Nanobody variants against a YgiT-type zinc finger protein

The starting design was a 113-residue nanobody (VHH), modelled with all of its CDRs against a YgiT-type zinc finger domain-containing protein from Paenibacillaceae. All structures and binding effects here come from computation, not experiment.

Target sequence: MTITCTCGSVMRLSLRTLIYSSKVEINNVPIYTCESCHRSEVFSAVKGDLTSLIEHIADSQDEPSKIRFDECNELAFLLMKASDQELLHESLMNIIEERINELLDMLLLAKSLNDPAWVEELRGRLRQISDHYVISGTLGRDH

Starting nanobody: EVQLVESGGGVVQPGGSLRLSCVASRIDIRRHAMAWYRQTPGNQRDWLATISPSSLTLYADSVKGRFTVSRDNAKNTVYLQMNSLRPEDTALYYCRDINMGYWGQGTLVTVSS

Residues are numbered sequentially along each chain, not by an antibody scheme. In the starting model, CDR2 lay against target L109, L113 and W118 and hydrogen-bonded to D115 in the adjoining loop. CDR1 touched target E71 and W118. CDR3 packed against target E71, F77 and M106 and hydrogen-bonded to R99 and to the strand residue R68, which the nanobody's framework V2 also touched. This design served as the first lead.

1. R26->K/P53->Y, in CDR1 and CDR2, was predicted to bind more weakly than the starting design. R26 had only grazed target R68, while P53 had rested on target W118. The variant could not be placed on the target with confidence, so its contacts were unknown. A bulky tyrosine may fit poorly where the compact proline sat, but the two mutations were not separated.

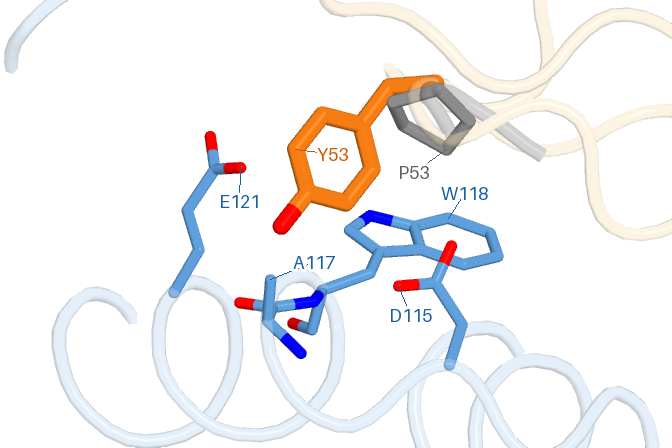
P53->Y laid onto the earlier design's pose near target D115, A117, W118 and E121, with the old side chain gray, the new one orange and target residues blue. Each close-up shows one of several predicted models, with close polar atoms joined by dashes; a bond that most other predictions lack is treated as absent in the text.

2. I27->L/I29->L, both in CDR1, outperformed the starting design in silico and became the current lead. L27 packed on target E71 as isoleucine had, and position 29 had no steady target contact either way. Nearby, the nanobody's H32 gained a hydrogen bond to target E71. Moving the side-chain branches away from the backbone may have let the loop settle differently, though neither leucine could be credited alone.

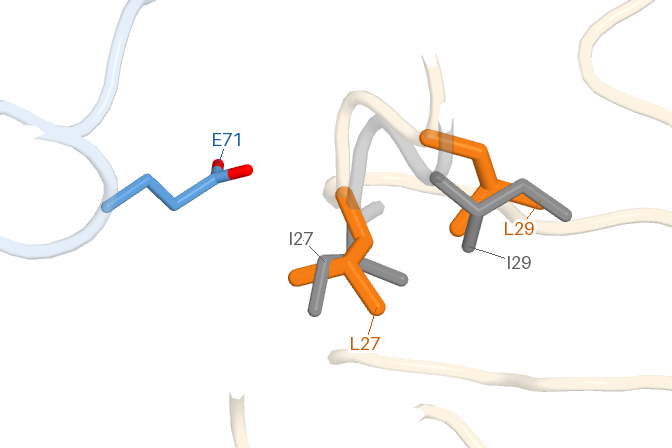
I27->L/I29->L, shown with target E71.

3. With P53->N in CDR2, the nanobody was predicted to bind much more weakly than the current lead. Proline had packed against target W118, and asparagine yielded no reliable pose. Proline both restrains a loop's backbone and offers a nonpolar ring to an aromatic partner. A flexible, polar residue probably gave up one or both advantages.

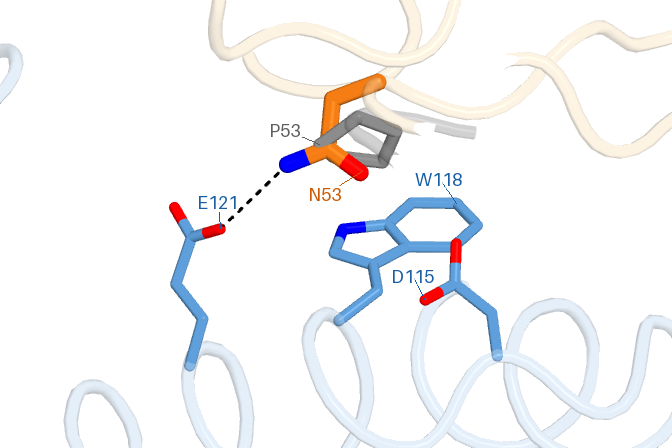
P53->N beside target D115, W118 and E121.

4. The CDR2 pair P53->V/L58->E underperformed the current lead by a wide margin in silico. P53 had touched target W118 and L58 had touched target L113, but the variant's placement was uncertain. Valine lacks proline's backbone restraint, and glutamate would bring a charge to a hydrophobic patch. Either could have contributed.

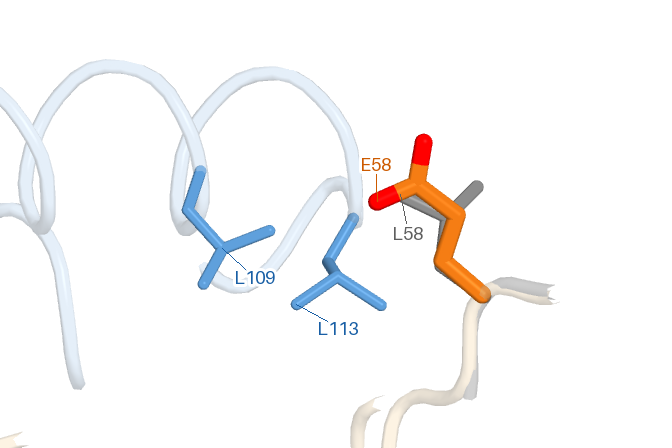
L58->E laid onto the earlier design's pose, with target L109 and L113.

5. N99->L in CDR3 was predicted to bind more tightly and was carried forward. The backbone hydrogen bond to target R99 survived, and leucine added packing against target R125. Arginine has a hydrocarbon stem beneath its charged tip, so a nonpolar neighbor can suit it. That extra packing plausibly explained the gain.

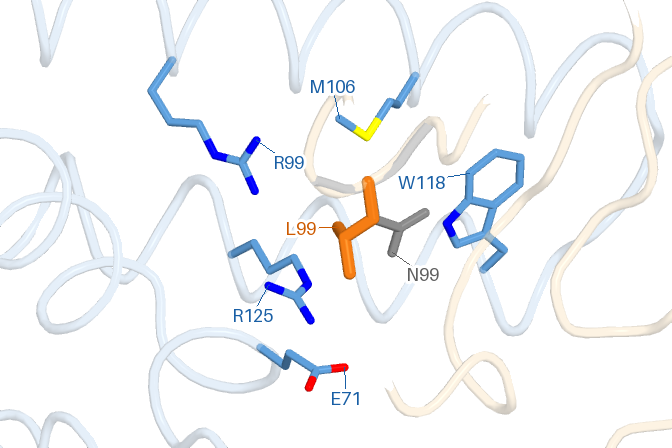
N99->L among target E71, R99, M106, W118 and R125.

6. For P53->F/L99->V, in CDR2 and CDR3, predicted binding was far weaker than for the current lead. No trustworthy pose emerged to show what became of the P53 contact with target W118 or the L99 contacts with target R99 and R125. Since replacing proline alone had already been costly, the result said little about valine at 99.

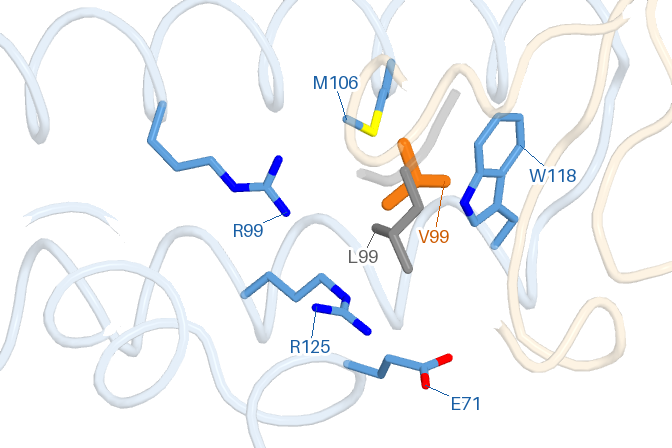
L99->V laid onto the earlier design's pose, with target E71, R99, M106, W118 and R125.

7. D28->E in CDR1 left predicted binding about the same and was not kept. Both residues hydrogen-bonded to target E71 through the backbone. Such a bond need not depend on side-chain length, and the longer acid found no additional partner.

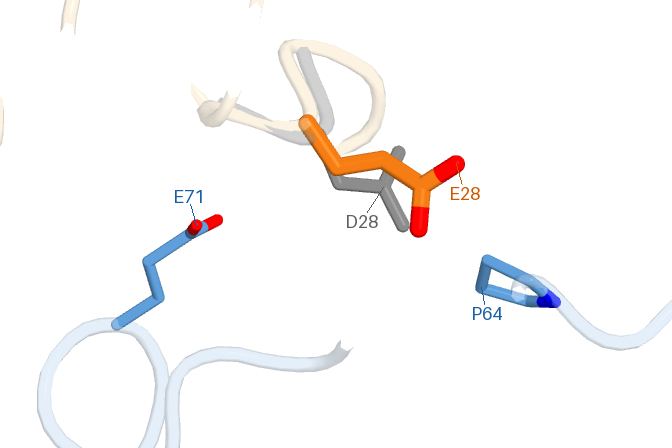
D28->E with target P64 and E71.

8. P53->I/M100->I, in CDR2 and CDR3, badly underperformed the current lead in silico. Besides the proline on target W118, it replaced a methionine that had packed on target D70, E71 and F77. The complex was too uncertain to read new contacts from. Losing proline could have been enough, which left the effect of isoleucine at 100 open.

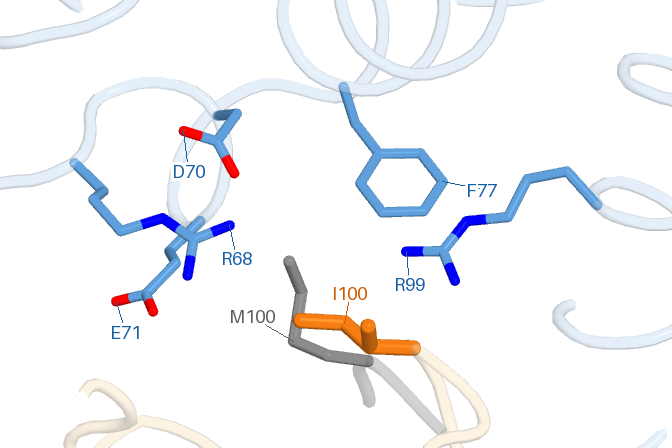
M100->I near target R68, D70, E71, F77 and R99.

9. S54->H/L99->D, in CDR2 and CDR3, was predicted to bind far more weakly than the current lead. H54 kept the hydrogen bond to target D115 and added packing on D115, A117 and W118. D99 kept the backbone bond to target R99 and traded leucine's packing on target R125 for a salt bridge. These favorable-looking contacts did not explain the loss. Stripping water from aspartate may have cost more than the bridge returned, or histidine may have crowded CDR2.

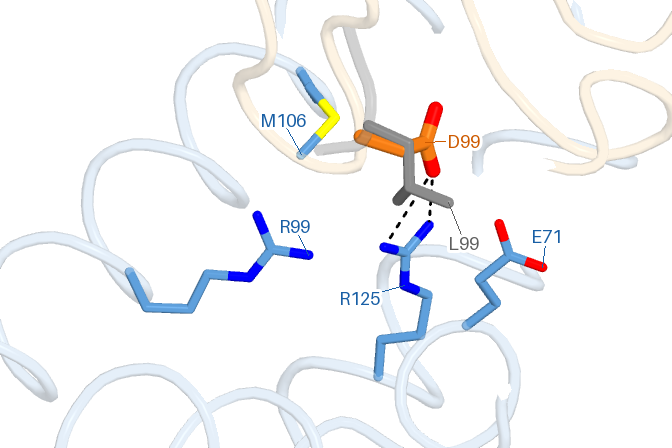
L99->D with target E71, R99, M106 and R125.

10. D28->T/M100->Q, in CDR1 and CDR3, was predicted to bind more tightly and became the current lead. T28 kept the backbone bond to target E71 and added a side-chain hydrogen bond, while removing a negative charge beside that glutamate. Methionine had packed on target D70, E71 and F77. Q100 stayed on F77 and hydrogen-bonded to R68 and to both the side chain and backbone of D70, as suits an amide that can donate and accept. Elsewhere, R26 gained a backbone bond to target R68, R30 packed on and bonded to target H56, and L27 lost its packing on target E71. A better polar match probably helped, though the gain belonged to the pair.

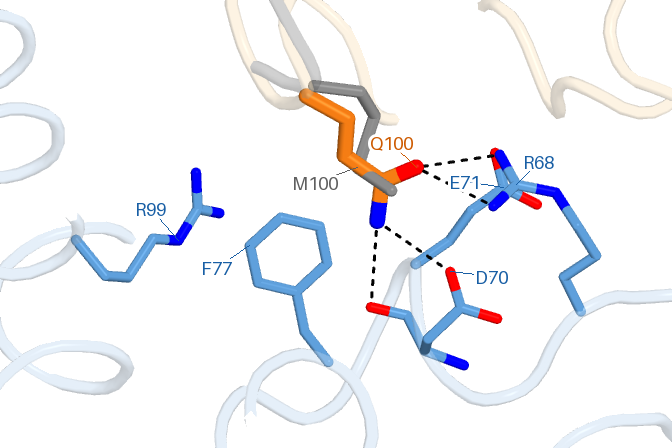
M100->Q among target R68, D70, E71, F77 and R99.

11. L27->S/L99->N, in CDR1 and CDR3, strongly underperformed the current lead in silico. L27 had only brushed the target, whereas serine hydrogen-bonded to target E71. N99 retained the backbone bond to target R99 but packed on target M106 instead of R125. New contacts from T50 to target L109 and from the S54 backbone to target D115 came with the loss of bonds from R26 and Q100 to target R68, and from Q100 to the target D70 backbone. The result fitted the earlier preference for leucine at 99, although serine may have shared the blame.

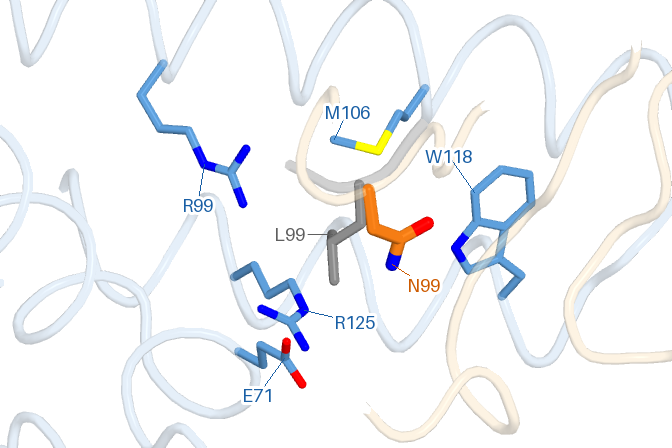
L99->N with target E71, R99, M106, W118 and R125.

12. The CDR1 pair L27->N/R31->E was predicted to bind more weakly than the current lead. The nanobody's N27 only skimmed target P64. R31 had packed on target E71 and C72 while lying near the like-charged target R125, and E31 made no lasting contact. Bonds from R26, T28 and R30 to target R68, E71 and H56, respectively, also disappeared. Any relief of repulsion was apparently outweighed by a looser CDR1.

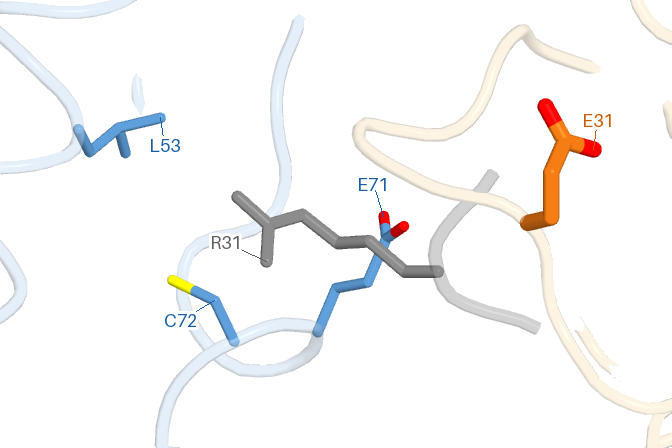
R31->E near target L53, E71 and C72.

13. L56->V in CDR2 underperformed the current lead by a large margin in silico. Leucine had spanned target L113 and D115, but valine touched only D115. Although L99 picked up target M106, CDR1 lost its backbone bonds to target R68 and E71 and its packing on target H56. Losing the L113 contact may have shifted the whole nanobody.

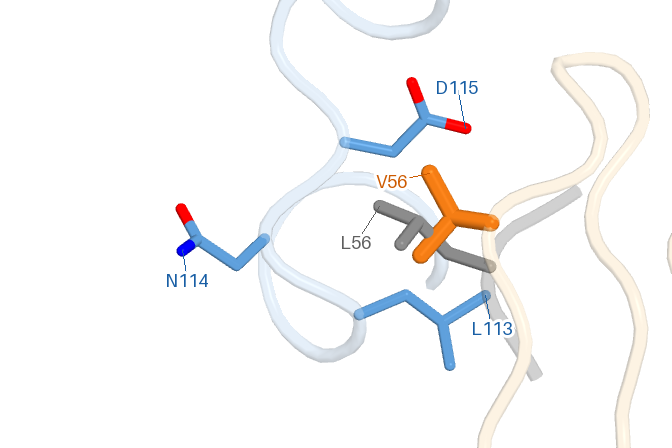
L56->V beside target L113, N114 and D115.

14. R26->Y/T50->N, in CDR1 and CDR2, performed about as well as the current lead in silico and was not adopted. Tyrosine reproduced arginine's hydrogen bond to target N27, packing on target K66 and R68, and backbone bond to R68. N50 packed on target L109, which threonine had scarcely reached. Position 26 seemed to accept another long side chain with a polar tip.

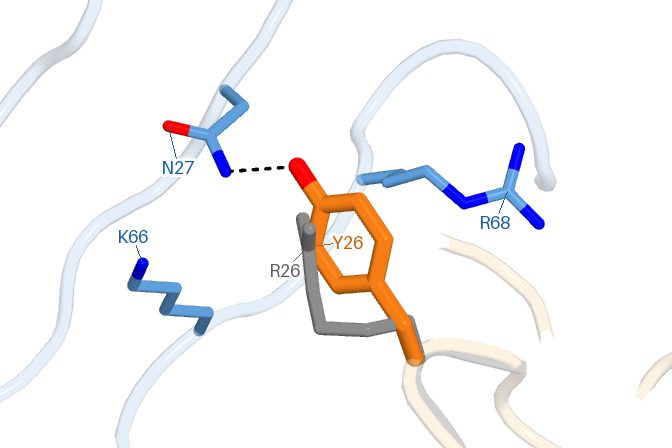
R26->Y with target N27, K66 and R68.

15. L56->I in CDR2 made no clear difference to predicted binding, so leucine stayed. Isoleucine packed on both target L113 and D115, as leucine had. It branches next to the backbone just as valine does, so branching alone was unlikely to explain valine's result.

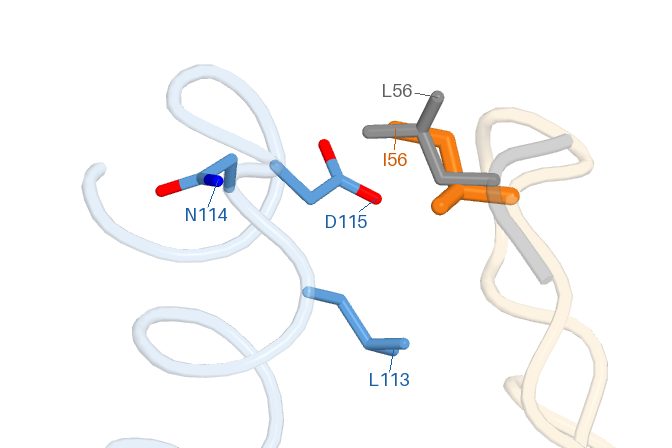
L56->I beside target L113, N114 and D115.

16. R30->K/L56->S, in CDR1 and CDR2, came out roughly level with the current lead in silico and was not kept. K30 preserved the hydrogen bond to target H56 without arginine's packing. S56 still touched target L113 and D115 and added a hydrogen bond to D115, which may have compensated for its small size. Across the variants at 56, keeping contact with L113 tracked the outcome better than bulk did.

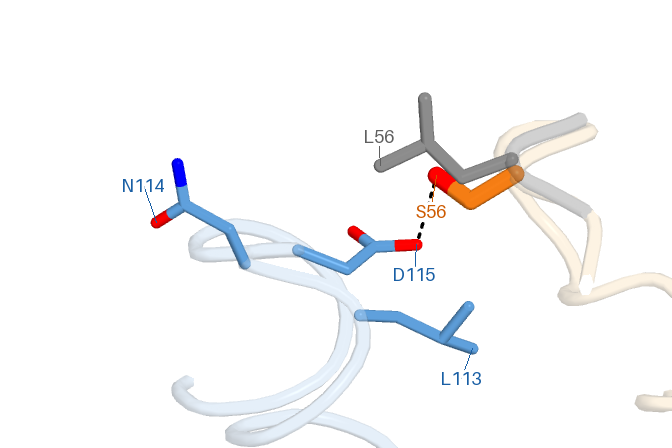
L56->S beside target L113, N114 and D115.

17. S54->D in CDR2 was predicted to bind about as tightly as the current lead and was not adopted. Serine's hydrogen bond to target D115 gave way to packing that put like charges close together, and R30 lost its contacts with target H56. Meanwhile, L27 regained packing on target E71 and R31 formed a salt bridge with target E121. These gains may have offset the losses.

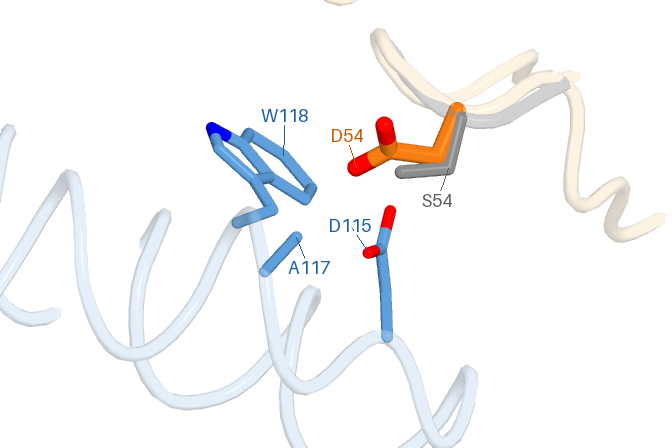
S54->D near target D115, A117 and W118.

The best design overall was variant 10, which carried I27->L/D28->T/I29->L/N99->L/M100->Q. It had a confidently modelled interface and was predicted to bind much more tightly than the starting design.

Final nanobody: EVQLVESGGGVVQPGGSLRLSCVASRLTLRRHAMAWYRQTPGNQRDWLATISPSSLTLYADSVKGRFTVSRDNAKNTVYLQMNSLRPEDTALYYCRDILQGYWGQGTLVTVSS

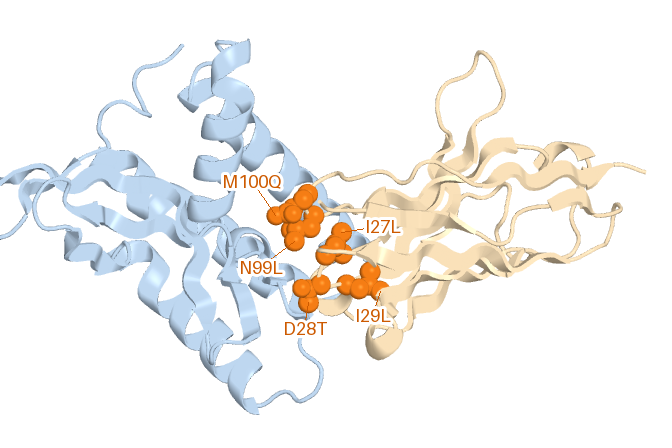
The whole final complex, with the target pale blue, the nanobody pale orange and side chains that differ from the start as orange spheres.

Around target L113, D115 and W118, the predictions favored preserving CDR2. Proline at 53 sat on W118, flanked by A33 and S52, and every variant that replaced it lost its reliable pose, though only asparagine was tried alone. Position 56 did best with a side chain that kept touching L113, alongside L58. S52 and S54 supplied hydrogen bonds to D115, although aspartate was tolerated at 54.

In CDR3, the predictions favored leucine at 99 against target R125, next to I98 on target M106. Around target R68, D70 and E71, they favored neutral hydrogen-bonding side chains, with T28 and Q100 supported as a pair. The paired leucines at 27 and 29 were also favored, perhaps for shaping CDR1, while positions 26 and 30 allowed some latitude. The changes to avoid on these predictions were replacing P53, valine at 56, and the combinations that put a polar residue at 99 or at 27. A new hydrogen bond or salt bridge was not in itself a sign of tighter predicted binding.